Designing a minibinder for a phage head-tail adapter protein

The surface this binder covers on the phage head-tail adapter protein from Erysipelotrichaceae spans a short helix near the N-terminus, a strand bearing a tryptophan, and a cysteine-containing loop, with several arginines around them. The binder has 70 residues and meets this surface with two helices.

Target sequence: MRIADLTERVSFQKLVKESSFYGDKVVPGESFDQWANIKDKGVTETDSNGHVHEARELLVTVRSCLKTRSIAPDIYLMKYRESFYDITHIEVDSHYRRWITLHARRKTHGS

Starting binder sequence: SEQRAREPAAENLDATRVVLGRIQEAANSGKSPEEIRAEILRIITDFQGQLKEVLKEDAEDEAAEAAAQQ

In silico complex, binder last:
Amino acid sequence: MRIADLTERVSFQKLVKESSFYGDKVVPGESFDQWANIKDKGVTETDSNGHVHEARELLVTVRSCLKTRSIAPDIYLMKYRESFYDITHIEVDSHYRRWITLHARRKTHGS
Amino acid sequence: SEQRAREPAAENLDATRVVLGRIQEAANSGKSPEEIRAEILRIITDFQGQLKEVLKEDAEDEAAEAAAQQ
């Protein structure tokens, strides 16, 4: 992986719990942009009607830095090309000091 | 330190070769001259932005590590 391979622009949006008298809710917090390498892994899924379709799962690689090391699945969403993605897994390997690779799945069917 | 400076410099040289290859591919794409010019400019502008961010991120990381060790 080289910096020139980071050809896509993504945003990481932090989710913050806001407490009130009427209960907790999740609101957008801080966000930051990052250059990324994106591979479309194309996961095949069968829907409730028996139709096979390709689910949007992305393999996303970014440089390791202060901000990207703070990314965690339940704390951040990724925004890419006007779509939001849940971060399902962050790979921790021998290159984690330089590169962070995460798996992102497109949010579908609302909340 | 010289180790960190060597790593970013080596990555930048390898990345420059990749960027030049992408520029050559755009030039040979068969698109209109205007489309080719716009794509090449985008490649160069994005790469300059990438390099600037890399240098800033590394400086911030190094400063944070030094502060944590004191």

All structures and binding effects here are computed estimates, and none has been tested experimentally. Each candidate adds mutations to the baseline, the best binder so far, and is compared with it.

Q: How would Q3E+E57N change the interaction with the target?

A: It is predicted to make little difference, so the starting binder remains the baseline. On the binder's second helix, N57 still rests against target C65 but loses glutamate's hydrogen bond to Q34 and salt bridge to R63. New salt bridges, from binder E11 and R22 to target R63 and D5 respectively, may compensate. Binder position 3 makes no lasting contact either way.

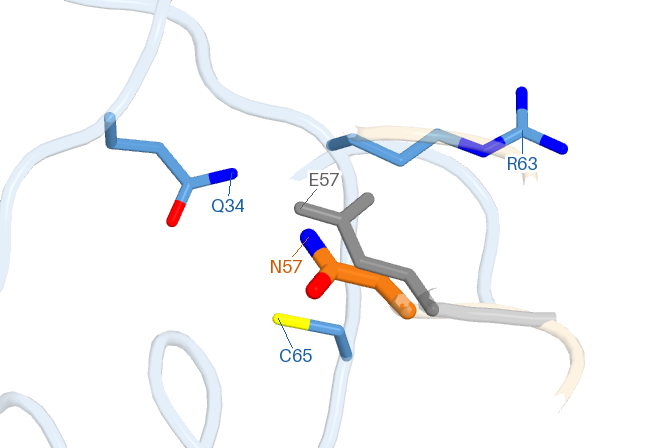
E57N near target Q34, R63 and C65, with the old side chain gray, the new one orange and target residues blue. Dashes in these pictures mark polar contacts in a single prediction; a bond that most other predictions lack is treated as absent in the text.

Q: Would you expect A15S to help this binder engage the target?

A: Yes, it is predicted to help, and it joins the baseline. On the first helix, alanine only grazes target A4, whereas serine packs against it and hydrogen-bonds to the backbone of I3 and A4. A slightly larger side chain seems to fit this spot more closely.

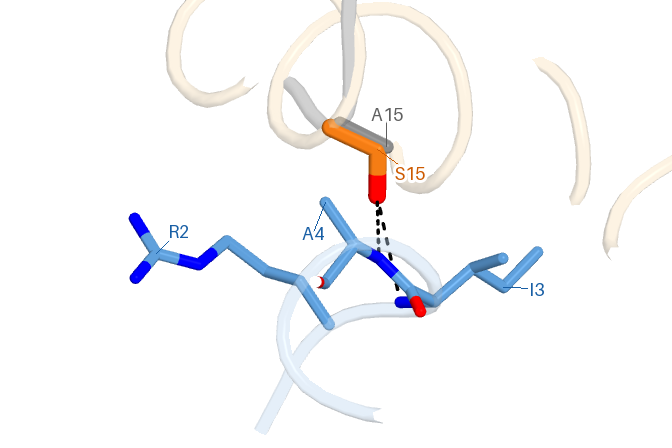
A15S beside target R2, I3 and A4.

Q: True or false: S15I+E53Y would boost the binder's affinity for the target.

A: False; predicted affinity falls sharply, and no reliable bound arrangement emerges. Isoleucine lacks the hydroxyl that suits the target backbone, and tyrosine cannot replace binder E53's salt bridge to target R9. Either mutation could be responsible.

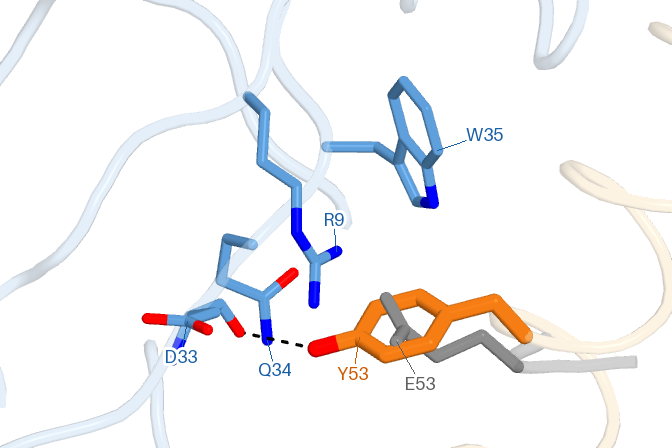
E53Y beside target R9, D33, Q34 and W35.

Q: How would D46N change the interaction?

A: Modeled binding stays about level, and the baseline stands. Aspartate and asparagine both lie against target W35, so merely removing the charge beside that ring appears to offer little.

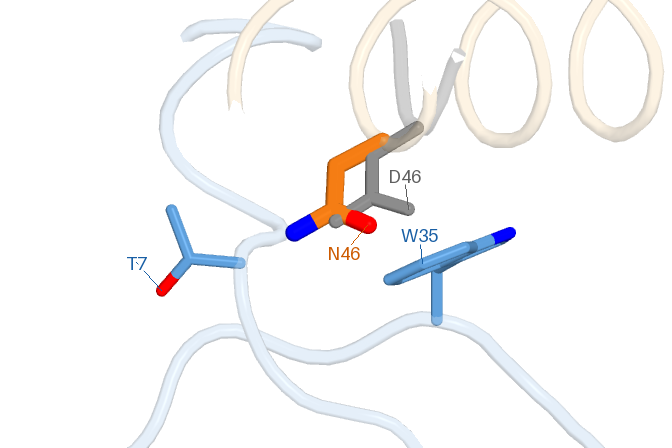
D46N near target T7 and W35.

Q: Would you expect Q50F+D61T to help the binder engage?

A: No, it is predicted to hinder engagement severely, leaving no convincing complex. Binder Q50 hydrogen-bonds to the backbone of target L6, which a phenylalanine side chain cannot do. Threonine also removes the charge that pairs binder D61 with target R69, so the two effects cannot be separated.

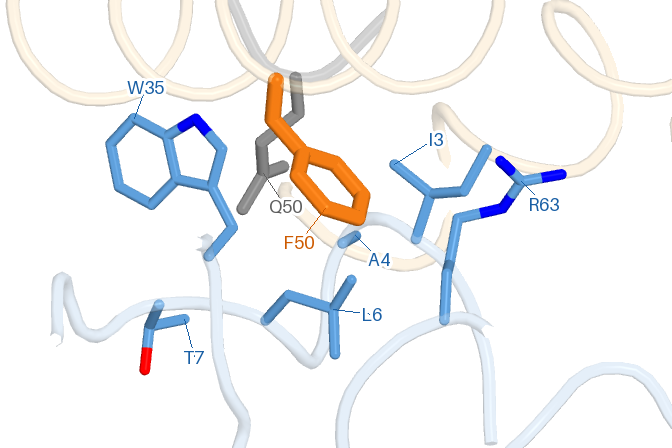
Q50F, laid onto the baseline's pose, among target I3, A4, L6 and W35.

Q: True or false: N12I+D46I would raise affinity.

A: True, predicted affinity rises greatly, and both mutations enter the baseline. Binder I46 keeps the contact with target W35, now offering the ring a nonpolar partner, and the backbone of binder G49 gains a hydrogen bond to that tryptophan. Position 12 only brushes target I3 before and after. I46 is thus the likelier contributor, though neither mutation is tried alone.

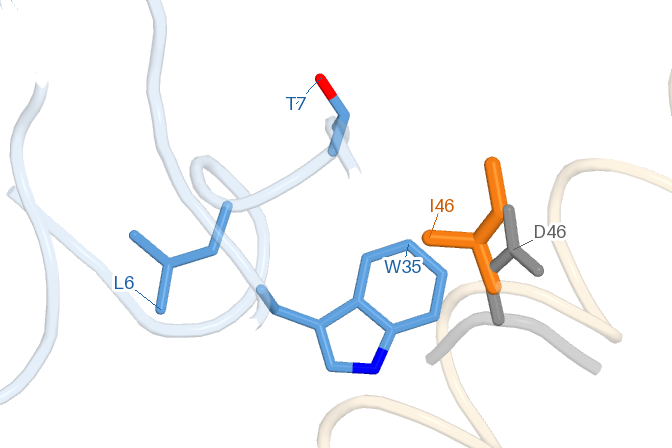
D46I beside target L6, T7 and W35.

Q: How would Q50Y+E53Y affect the interaction?

A: It is predicted to weaken it drastically, and the binder cannot be placed with confidence. In the baseline, Q50 bonds to the backbone of target I3 and L6, while E53 pairs with target R9 and bonds to Q34 and the W35 backbone. Two bulky rings probably cannot reproduce this polar network.

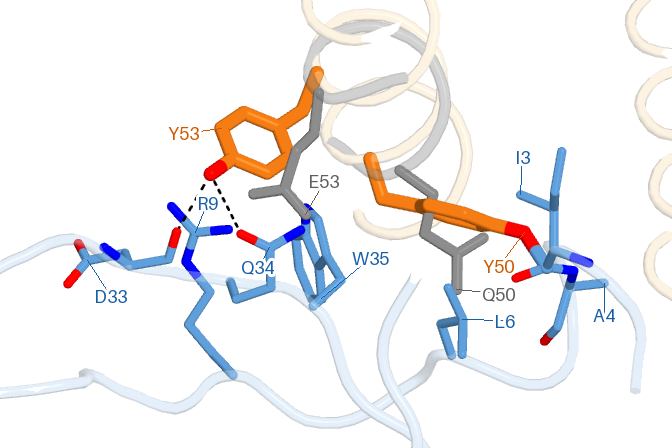
Q50Y+E53Y with target I3, L6, R9, Q34 and W35.

Q: Would you expect D14A+D58E to improve engagement?

A: No, modeled engagement seems unaffected, and neither mutation is kept. Binder E58 preserves aspartate's salt bridge to target R63, while A14 gives up most of the contact with target R2 at no evident net cost.

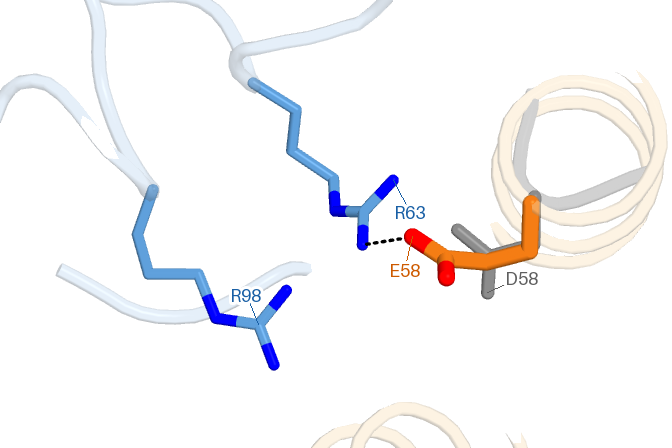
D58E near target R63 and R98.

Q: True or false: V18M would strengthen binding.

A: False; predicted affinity stays level. Methionine retains valine's packing against target R2 and A4 and reaches D5 as well, but the extra reach brings no clear benefit, so valine stays.

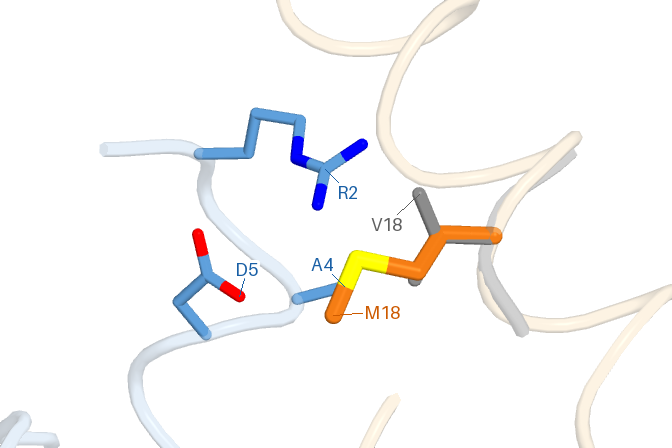
V18M beside target R2, A4 and D5.

Q: How would D14E+V18A change the interaction?

A: Little change is predicted, and the baseline holds. Both binder positions still touch target R2, although the smaller A18 no longer reaches target A4. This stretch of the first helix appears tolerant of side-chain size.

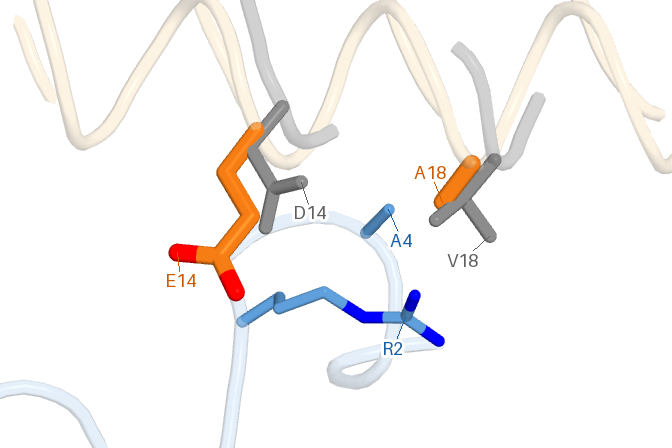
D14E+V18A near target R2 and A4.

Q: Would you expect R4Q+E53K to help the binder engage the target?

A: No, it is expected to hinder engagement. Binder K53 still lies against target Q34 and W35 and bonds to the D33 backbone, but the salt bridge to R9 is gone, as is the one from binder E57 to target R63. These losses plausibly outweigh any relief from removing binder R4's positive charge near target R97.

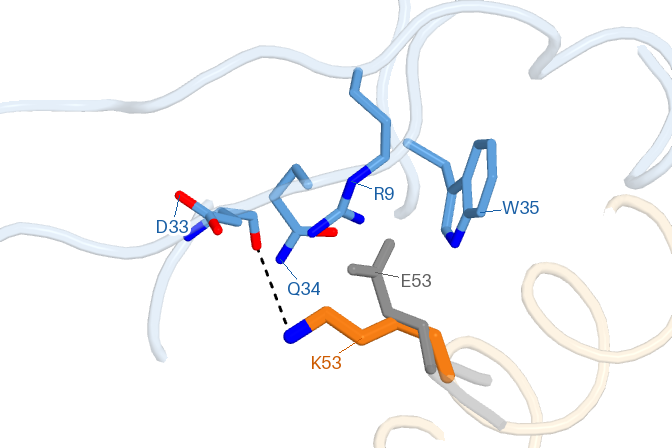
E53K with target R9, D33, Q34 and W35.

Q: True or false: E53A+E57L would boost affinity.

A: False; computed affinity goes down. Binder A53 loses the polar links to target R9, Q34 and W35 and scarcely reaches the tryptophan. Binder L57 packs against target R63 and C65 but forfeits the R63 salt bridge and Q34 hydrogen bond. The target's strands seem to favor polar partners here.

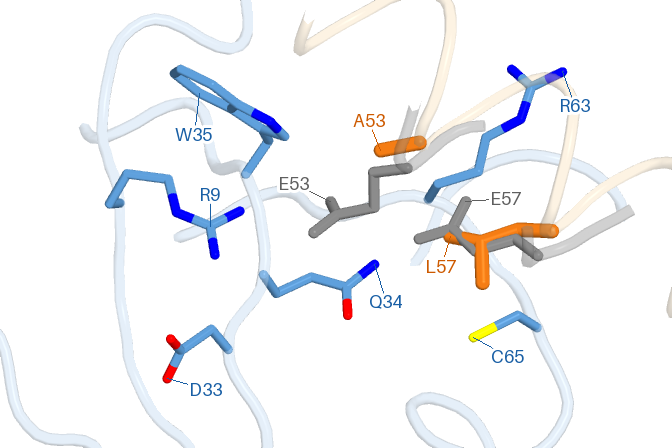
E53A+E57L among target R9, Q34, W35, R63 and C65.

Q: How would S15V alter the interaction?

A: It likely wouldn't, according to the prediction, and serine stays. Valine trades the hydrogen bonds to the backbone of target I3 and A4 for packing against both residues, and binder D14 gains a salt bridge to target R2. Those hydrogen bonds therefore look replaceable.

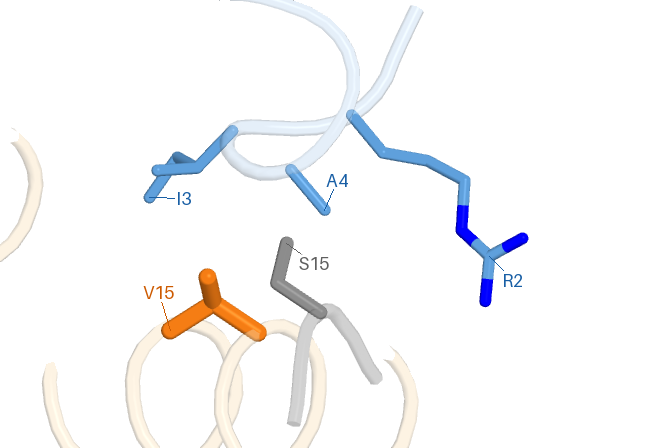
S15V beside target R2, I3 and A4.

Q: Would you expect P8L+D61I to aid engagement?

A: Yes, it is predicted to help, and the pair joins the baseline. Binder I61 exchanges a salt bridge to target R69 and a hydrogen bond to the L66 backbone for packing against C65 and L66. Binder L8 lightly touches target I3 and R63, where proline had no stable contact. Nonpolar cover for the target's cysteine and leucine may explain the gain, but neither mutation is isolated.

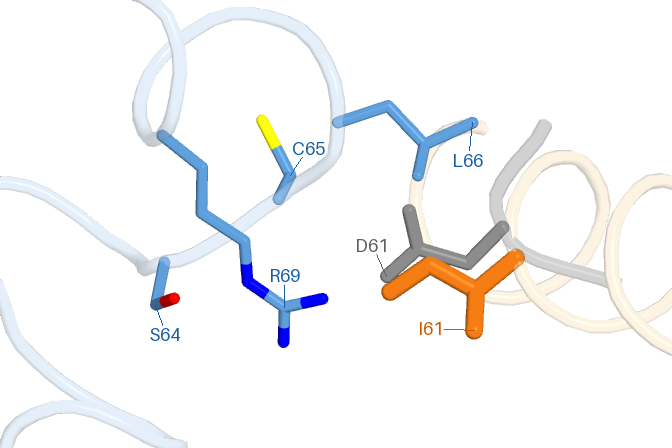
D61I near target S64, C65, L66 and R69.

Q: True or false: G49S+Q50Y would increase affinity.

A: False; predicted affinity drops steeply, with no dependable model of the complex. Binder Q50 fits among target I3, A4 and W35 while bonding to the target backbone, and tyrosine may be too bulky for that space. Serine could also crowd target W35, which bonds to the backbone of binder G49.

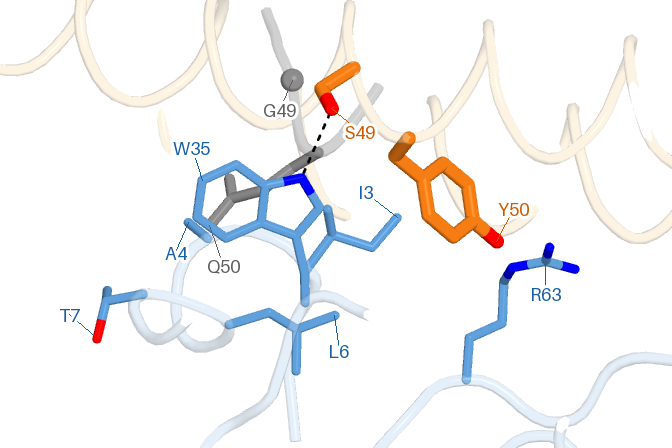
G49S+Q50Y with target I3, A4, L6 and W35.

Q: How would L8V+E57Q change the interaction?

A: Predicted binding is about the same, so the baseline remains. Binder Q57 keeps both the hydrogen bond to target Q34 and the contact with C65, suggesting that a negative charge is dispensable here. Binder V8, like leucine, only skims the target.

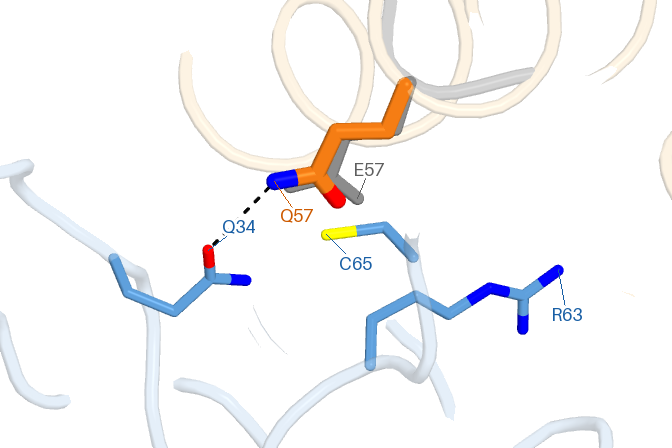
E57Q beside target Q34, R63 and C65.

Q: Would you expect E57K to help the binder engage?

A: No, modeled engagement gets worse. Lysine still touches target C65, but it loses the Q34 hydrogen bond and brings a positive charge close to target K67. Since the earlier E57N candidate loses that bond without apparent harm, repulsion is the likelier cause.

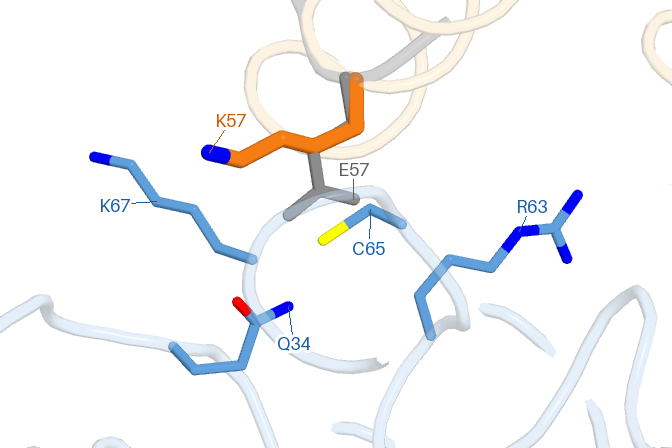
E57K with target Q34, R63, C65 and K67.

Q: True or false: R22E+V54L would boost affinity for the target.

A: False; predicted affinity falls greatly, and the binder sits differently. Binder R22's salt bridge to target D5 disappears, with E22 settling against target R2 and I3, while binder L54 loses valine's contact with I3. Charge reversal near an aspartate, added bulk at position 54, or both could drive the shift.

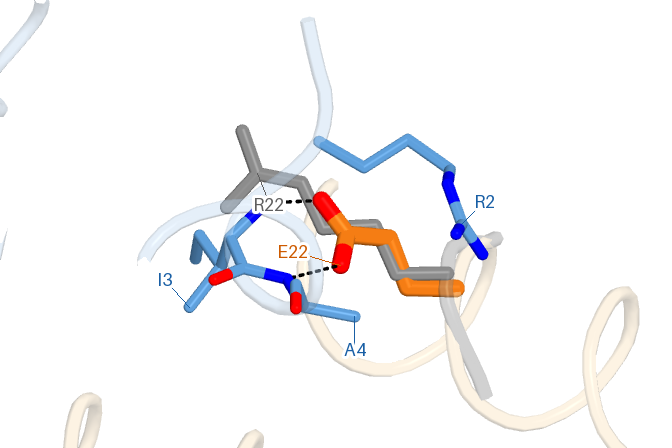
R22E near target R2, I3 and A4, with the baseline laid onto the candidate's pose.

Q: How would R22S+E57D change the interaction?

A: No clear change is predicted, and the baseline stays. Binder D57 maintains the contacts with target Q34 and C65. Binder S22 lets go of target A4 and D5, which suggests that losing the D5 salt bridge does not by itself explain the previous candidate's decline.

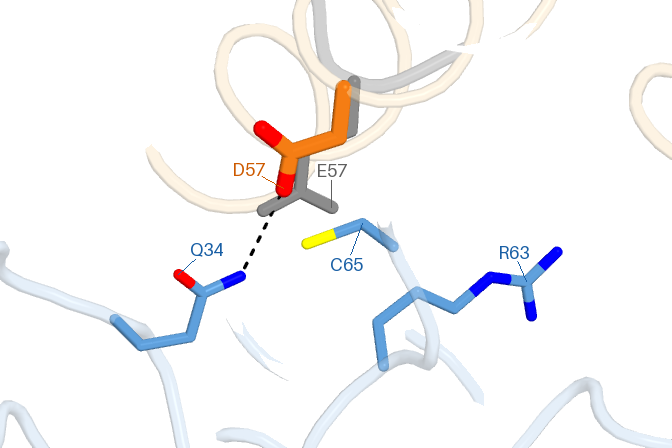
E57D beside target Q34, R63 and C65.

The best design overall carries P8L+N12I+A15S+D46I+D61I. It has a confidently modeled interface and is predicted to bind far better than the starting binder.

Final binder sequence: SEQRARELAAEILDSTRVVLGRIQEAANSGKSPEEIRAEILRIITIFQGQLKEVLKEDAEIEAAEAAAQQ

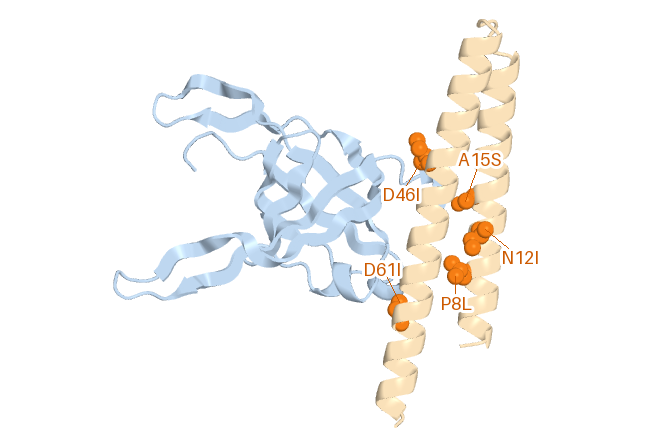
The final complex, with the target pale blue, the binder pale orange and side chains that differ from the start as orange spheres.

The predictions favor a second helix with a polar center and nonpolar flanks. At the center, binder Q50 bonds to the backbone of target I3 and L6, and an acidic E53 engages target R9, Q34 and W35, with binder V54 resting against target I3. On the flanks, binder I46 covers target W35 and binder I61 covers target C65 and L66, although each isoleucine arrives with a second mutation. On the first helix, position 15 does well with serine or valine against target I3 and A4, while positions 14 and 18 are permissive. Binder position 57 accepts an acid or an amide.

The predictions disfavor lysine at binder position 57 and the combination R22E+V54L. Every candidate that replaces E53 also fares worse, and every one with an aromatic ring at position 50 or 53 fares far worse. Those mutations always come in pairs, but their consistency argues for preserving Q50 and E53 and building nonpolar contact on either side.